# Designing a minibinder against acylphosphatase

How do you grip a surface that mixes exposed backbone, charged side chains and small nonpolar patches? That is the problem at this site on a eukaryotic acylphosphatase, where two helices lie beside glycine-containing loops. Every polar group a binder covers gives up water and needs something in return. All structures and outcomes here are computed predictions, not measurements.

Target sequence: MPRIKYEVFGKVQGVGFRATTQDLAQHIGSLTGYVRNTDRDTVEGEAQGTSARLDKFISGLEKSPAGRVDRVERHDVDEVSGENSFTA

Starting 94-residue minibinder: NEYSFLLKKNLSESDLSFLFFLKKNRKSLYSFLEKEGKDPEFFSEENFTFFTMLLILNFVKRSEKKEGFSFFSEGVSEEEREEFLFRVLKRFFD

Backbone model:
Amino acid sequence: MPRIKYEVFGKVQGVGFRATTQDLAQHIGSLTGYVRNTDRDTVEGEAQGTSARLDKFISGLEKSPAGRVDRVERHDVDEVSGENSFTA
Amino acid sequence: NEYSFLLKKNLSESDLSFLFFLKKNRKSLYSFLEKEGKDPEFFSEENFTFFTMLLILNFVKRSEKKEGFSFFSEGVSEEEREEFLFRVLKRFFD
């Protein structure tokens, strides 16, 4: 199962971005991972699912109605087994 | 639009009441976030849209379920509603 690490740059902390990202992941379905604030004024996380679902997830992050997203970076990481939810 | 799923929801009477409450109290909620040291722009005229209200509604409904709280229950005082809402909004905007 493909897994990515991502980081979101912009006005993304303290604006409901993490709650919004959980809604997005739940809507897309069959995605596991997490989202968290960083000490760099960004939001980061990991997401695991099919490549098509991950593409939808990244596109959704870029178009979030919460805050202002300037850029999203992603790279592939190793699969995690036993993960059953998308946490914030 | 990746967030169009928010528009396809069947909204209950309590859901609509909550959205109306947010709309009526937008400016007060803006001031509340300012006093808490949070970015209040979610409640600005520009950003306070039907989409953003639905984001808050969804988060409130998850919080109601988690805490066993019913925002519009007859047995809930205005003070209890306010305390719940402020607690939830602090988490949403963390």
């Amino acid at each position: 199962m493909p897994r990515i690490k991502y980081e979101v740059f912009g006005k993304v902390q303290g604006v409901g971005f993490r709650a919004t990202t959980q809604d997005l992941a739940q809507h897309i379905g069959s995605l596991t991972g997490y989202v968290r604030n960083t000490d760099r004024d960004t939001v980061e996380g990991e997401a695991q699912g099919t490549s098509a679902r991950l593409d939808k997830f990244i596109s959704g992050l870029e178009k979030s109605p919460a805050g202002r997203v300037d850029r999203v970076e992603r790279h592939d990481v190793d699969e995690v087994s036993g993960e059953n939810s998308f946490t914030a | 639009n990746e967030y169009s799923f928010l528009l396809k929801k069947n909204l209950s009477e309590s859901d609509l009441s909550f959205l109306f409450f947010l709309k009526k109290n937008r400016k007060s909620l803006y001031s509340f976030l300012e006093k808490e040291g949070k970015d209040p722009e979610f409640f600005s005229e520009e950003n306070f849209t039907f989409f953003t209200m639905l984001l808050i509604l969804n988060f409130v409904k998850r919080s109601e379920k988690k805490e066993g709280f019913s925002f519009f229950s007859e047995g809930v005082s205005e003070e209890e509603r306010e305390e719940f809402l402020f607690r939830v909004l602090k988490r949403f905007f963390d």

Mutations are always in the binder. Each round is built on and compared with the best design so far, which I call the reference.

## Round 1: L55→R and D94→S

L55, in binder helix 3, packs against target T20 and P65. D94, the last residue, forms a salt bridge and a backbone hydrogen bond with target R18. Together, the mutations are predicted to improve binding, and both carry forward.

R55 hydrogen-bonds to target T20 and rests on A66. S94 trades the salt bridge for a hydrogen bond, keeps the backbone bond, and adds a backbone-to-backbone bond with target G14. Binder R62 gains contact with target Q22, while binder D39 loses its salt bridge to target K11. The new hydrogen bonds plausibly help, but neither mutation can claim the credit alone.

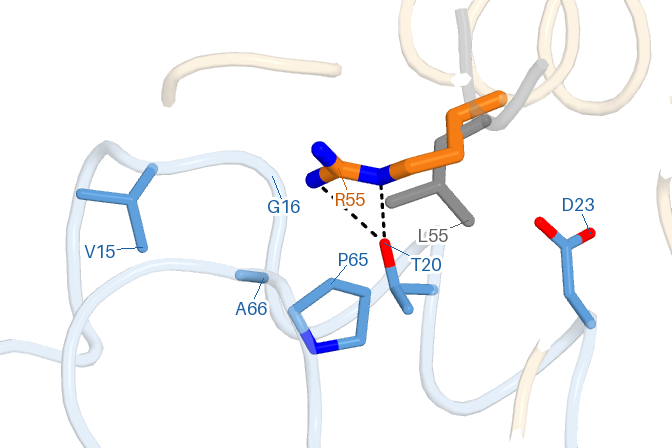
L55→R near target V15, G16, T20, D23, P65 and A66, with the old side chain gray, the new one orange and target residues blue. Dashes in these pictures mark polar contacts in a single prediction; some don't hold up in repeat predictions, and the text doesn't count them.

## Round 2: L6→M and N58→V

L6 in helix 1 only grazes target D23, while N58 in helix 3 packs against it. The pair is a predicted regression from the reference.

The roles swap: M6 packs on D23 and V58 hardly reaches it. Removing a polar neighbor from a carboxylate may be the cost, though the two effects cannot be separated.

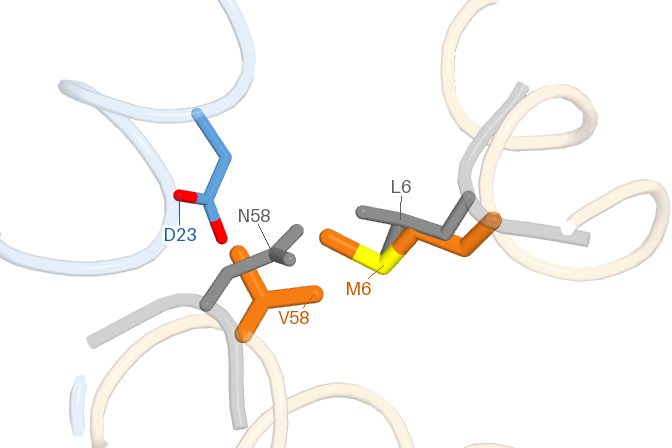
L6→M and N58→V beside target D23.

## Round 3: Y3→E and F92→L

Y3, in the opening loop, lies against target T20, L24, G60, S64 and P65 and hydrogen-bonds to the G60 backbone. F92 in helix 4 covers target G16 and A19 and shares a backbone hydrogen bond with G16. The variant's predicted affinity is far lower than the reference's.

No reliable pose emerges. Putting a charge into the largely nonpolar seat of Y3 is my main suspect, but losing the F92 ring could also matter.

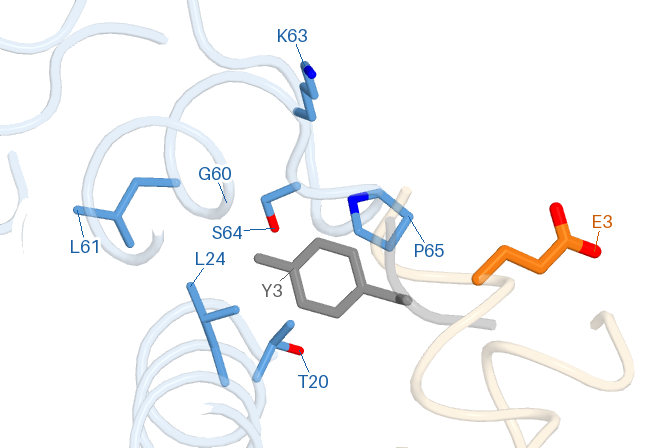
Y3→E among target T20, L24, G60, S64 and P65.

## Round 4: F5→E and S94→P

F5 in helix 1 packs on target D23, L24 and H27, and S94 hydrogen-bonds to target G14 and R18. These mutations are predicted to impair binding severely.

The complex cannot be modelled with confidence. Glutamate could be repelled by D23, and proline lacks both a hydroxyl and a backbone NH, so either may be responsible.

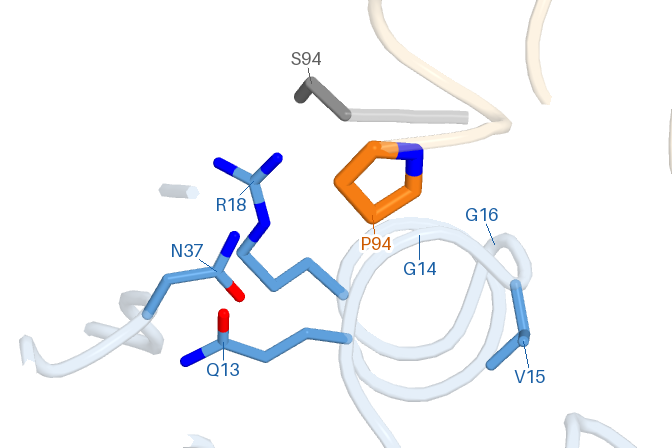
S94→P laid onto the earlier design's pose, near target G14, V15, G16 and R18.

## Round 5: F93→D

F93 in helix 4 makes only glancing contact with target G14, V15 and G16. Aspartate here is a large predicted step back from the reference.

There is no trustworthy pose, and such light contacts don't explain the loss. The ring may support the binder's own packing, holding its neighbors F92 and S94 in place.

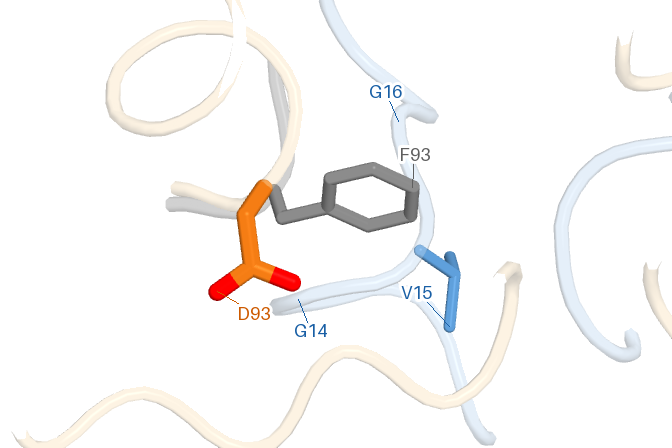
F93→D beside target G14, V15 and G16.

## Round 6: E2→M and S28→E

E2, in the opening loop, packs against target K63 and forms a salt bridge with it. S28 in helix 2 has no consistent target contact. The variant's affinity appears higher in the prediction, so it becomes the reference.

M2 lies along target S59, G60 and K63, and binder R55 gains a hydrogen bond to the target V15 backbone. E28 stays off the interface. Broader packing may be worth more than an exposed ion pair, although an indirect contribution from E28 remains possible.

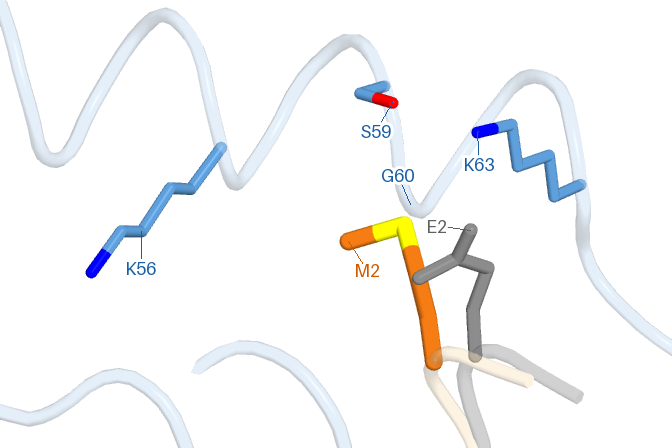
E2→M near target K56, S59, G60 and K63.

## Round 7: F93→S and S94→L

F93 brushes target G14 and V15, while S94 bonds to target G14 and R18. In the model, this pair sharply weakens binding.

No dependable pose results. As in round 5, a small polar residue replaces the ring, which might be enough by itself. Leucine also removes the hydroxyl at position 94.

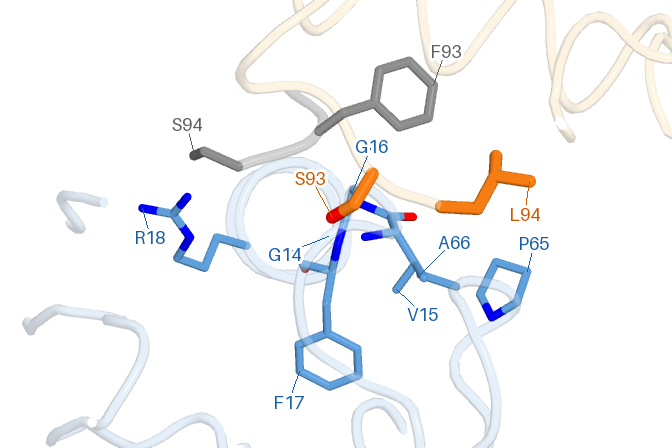
F93→S and S94→L laid onto the earlier design's pose, near target G14, V15, G16 and R18.

## Round 8: R55→M

R55 hydrogen-bonds to target T20 and the V15 backbone, and packs on A66. Methionine is a predicted regression from the reference.

M55 packs on target P65 and A66 but makes neither hydrogen bond. Since it retains a long, flexible chain, this single mutation suggests that arginine's polar tip is what counts.

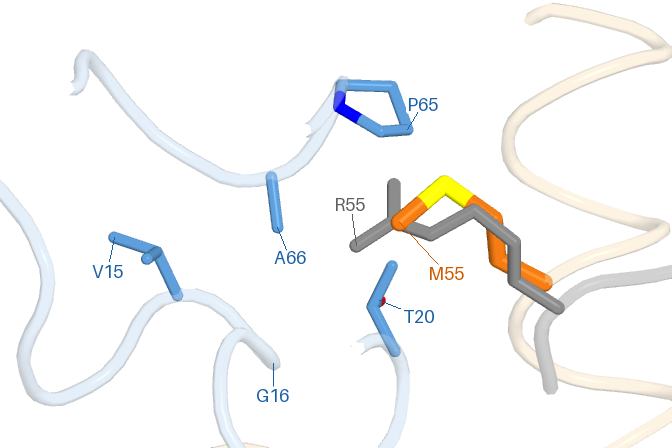
R55→M near target V15, G16, T20, P65 and A66.

## Round 9: F5→L

F5 rests against target D23 and H27. With leucine, the computed affinity is lower than the reference's.

L5 scarcely reaches H27, although binder L6 now packs there. Binder M2 loses target S59, and binder R55 loses target V15 and A66. The broad ring probably helps seat the binder in a way that hydrophobicity alone does not.

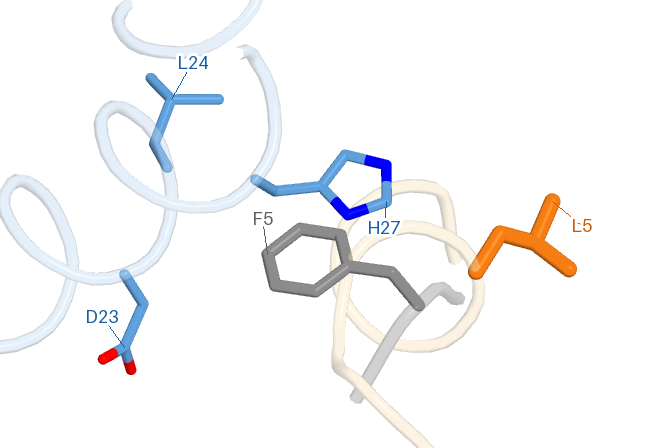
F5→L beside target D23, L24 and H27.

## Round 10: T52→Q

T52 in helix 3 makes no lasting contact with the target. Glutamine is predicted to improve binding and joins the reference.

Q52 also stays clear of the target, but binder R55, one helical turn away, gains a hydrogen bond to the target G16 backbone. The benefit looks indirect, perhaps because glutamine suits a helix better than β-branched threonine.

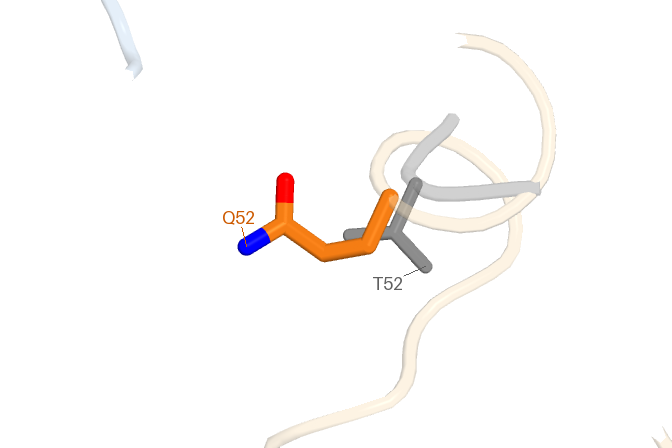
T52→Q, with no target residue close enough to be drawn.

## Round 11: N58→Y and F92→Y

N58 now only skims target D23. F92 packs on target G16 and A19, with its backbone bond to G16. The pair is a major predicted regression from the reference.

The pose shifts. Y58 hydrogen-bonds to D23, but Y92 loses the backbone bond and nearly all its packing. Binder M2 leaves target S59, G60 and K63 for D23. The new bonds seem a poor trade for the original seating, and either tyrosine could drive the move.

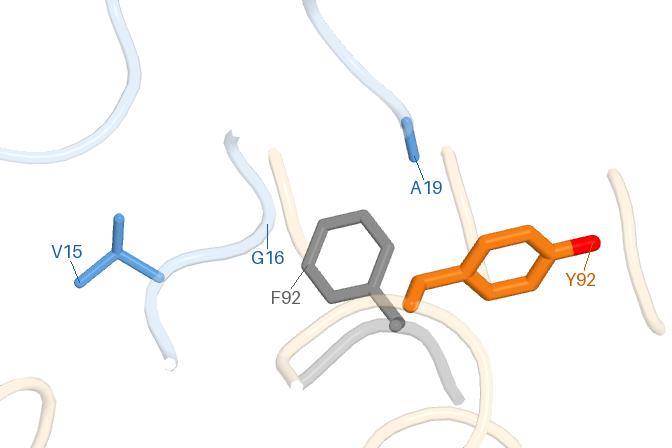
F92→Y near target V15, G16 and A19.

## Round 12: F59→W and F93→R

F59 in helix 3 packs on target A19, and F93 lightly touches target G14 and V15. Modelled affinity falls far below the reference's.

No convincing pose is found. Tryptophan may be too bulky, but the loss of F93 again offers an explanation, so this says little about position 59.

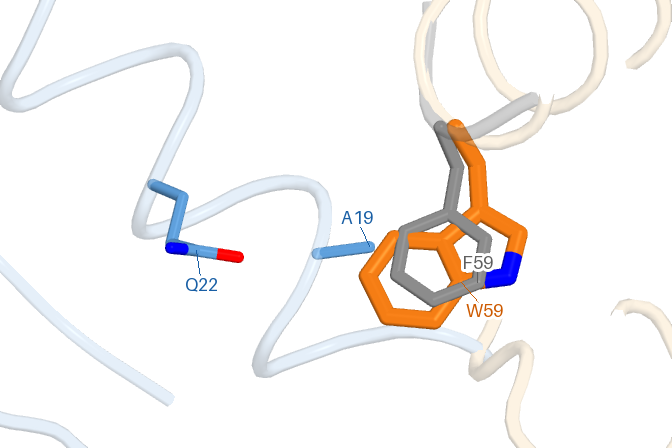
F59→W laid onto the earlier design's pose, beside target A19 and Q22.

## Round 13: F5→H and R55→I

F5 packs on target D23 and H27. R55 hydrogen-bonds to target T20 and the V15 and G16 backbone, and touches A66. The mutations are expected to impair binding greatly.

H5 keeps the H27 contact and hydrogen-bonds to D23. I55 packs on T20 and P65, without any hydrogen bond, and binder M2 slips off target S59 and K63. Losing arginine's network probably contributes, as in round 8, but histidine's share is unknown.

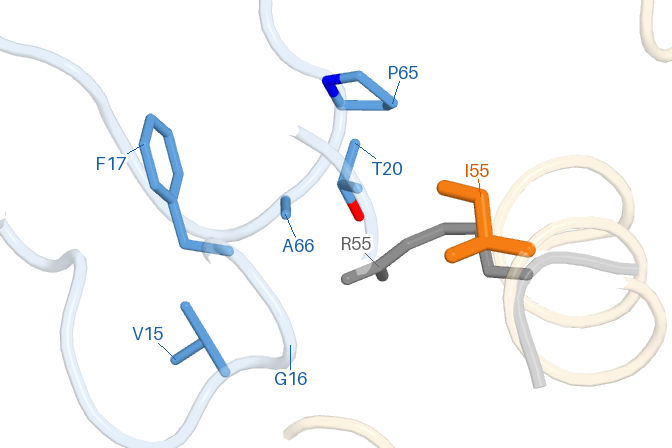
R55→I near target V15, G16, T20, P65 and A66.

## Round 14: S44→E and R55→K

S44 sits in a loop with no stable target contact, while R55 bonds to target V15, G16 and T20. The result is a steep predicted decline from the reference.

The pose becomes too uncertain to interpret. Lysine keeps the charge but lacks the flat guanidinium group that can span several acceptors. That may be the cause, though E44 cannot be ruled out.

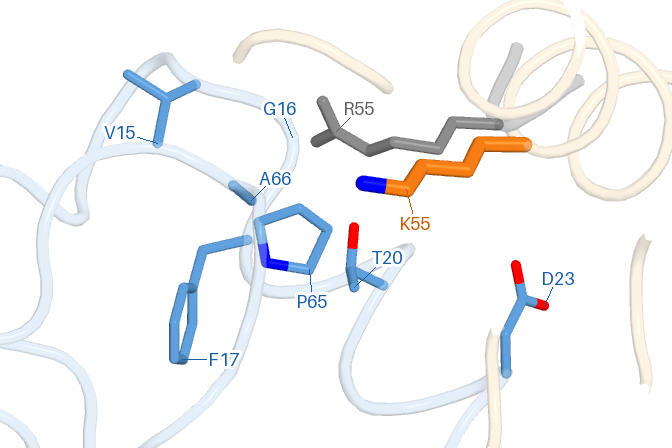
R55→K near target V15, G16, T20, D23, P65 and A66.

## Round 15: K38→Y and R55→Y

Loop residue K38 has no regular partner on the target, and R55 holds target V15, G16 and T20. The variant's predicted affinity is much lower than the reference's.

The model cannot place the binder reliably. One hydroxyl on a rigid ring is probably a poor substitute for arginine's several donors, but Y38 could contribute too.

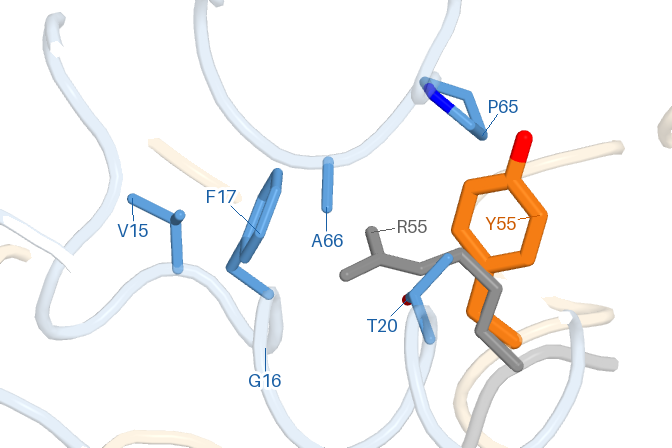
R55→Y near target V15, G16, T20, P65 and A66.

## Round 16: R55→F

R55 again starts with its hydrogen bonds to target V15, G16 and T20 and its packing on A66. Phenylalanine is predicted to weaken binding drastically.

F55 packs on T20 and P65, as the original leucine does, and binder R62 loses contact with target Q22. The ring likely covers polar groups without satisfying them, and it may fit less easily than flexible methionine.

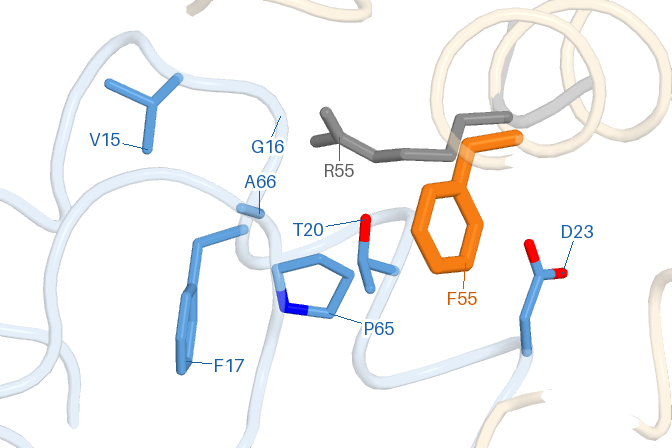
R55→F near target V15, G16, T20, D23, P65 and A66.

## The resulting design

The best design is the round 10 reference, carrying E2→M, S28→E, T52→Q, L55→R and D94→S. It is predicted to bind far better than the start, with a confidently modelled interface.

Final sequence: NMYSFLLKKNLSESDLSFLFFLKKNRKELYSFLEKEGKDPEFFSEENFTFFQMLRILNFVKRSEKKEGFSFFSEGVSEEEREEFLFRVLKRFFS

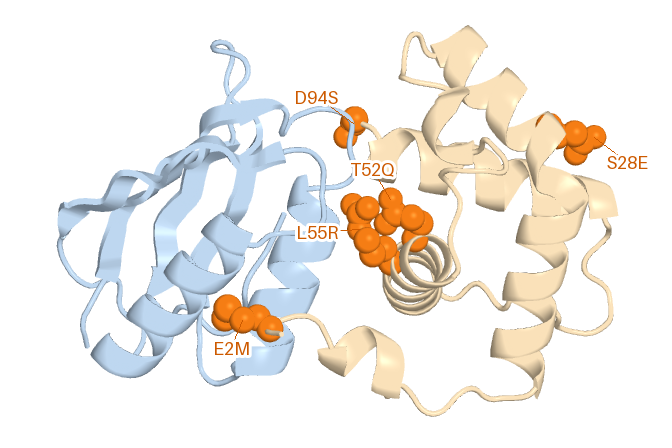
The whole final complex, with the target pale blue, the binder pale orange and side chains that differ from the start as orange spheres.

## What this target wants

The predictions favor arginine at binder position 55, hydrogen-bonding to target T20 and the backbone of V15 and G16. Methionine and phenylalanine each do worse on their own, and no paired substitution there keeps up. Glutamine is favored nearby at 52, apparently as indirect support.

Around that polar center, the favored design uses aromatic packing: binder Y3 between target T20, L24, G60 and P65, binder F5 on target D23 and H27, binder F51 on target P65, and binder F59 and F92 on target A19. Of these, only F5 is tested alone.

At the edges, the predictions favor binder M2 along target K56, S59, G60 and K63, and a small polar binder S94 bonding to target G14 and R18, though each arrives with another mutation. Binder R62, never varied, pairs with target D23 and hydrogen-bonds to Q22 and the A19 backbone.

The models argue against nonpolar residues at binder position 55, shrinking F5, and putting charged or small polar residues in place of the aromatics. That includes F93, which seems to matter despite having so little contact with the target.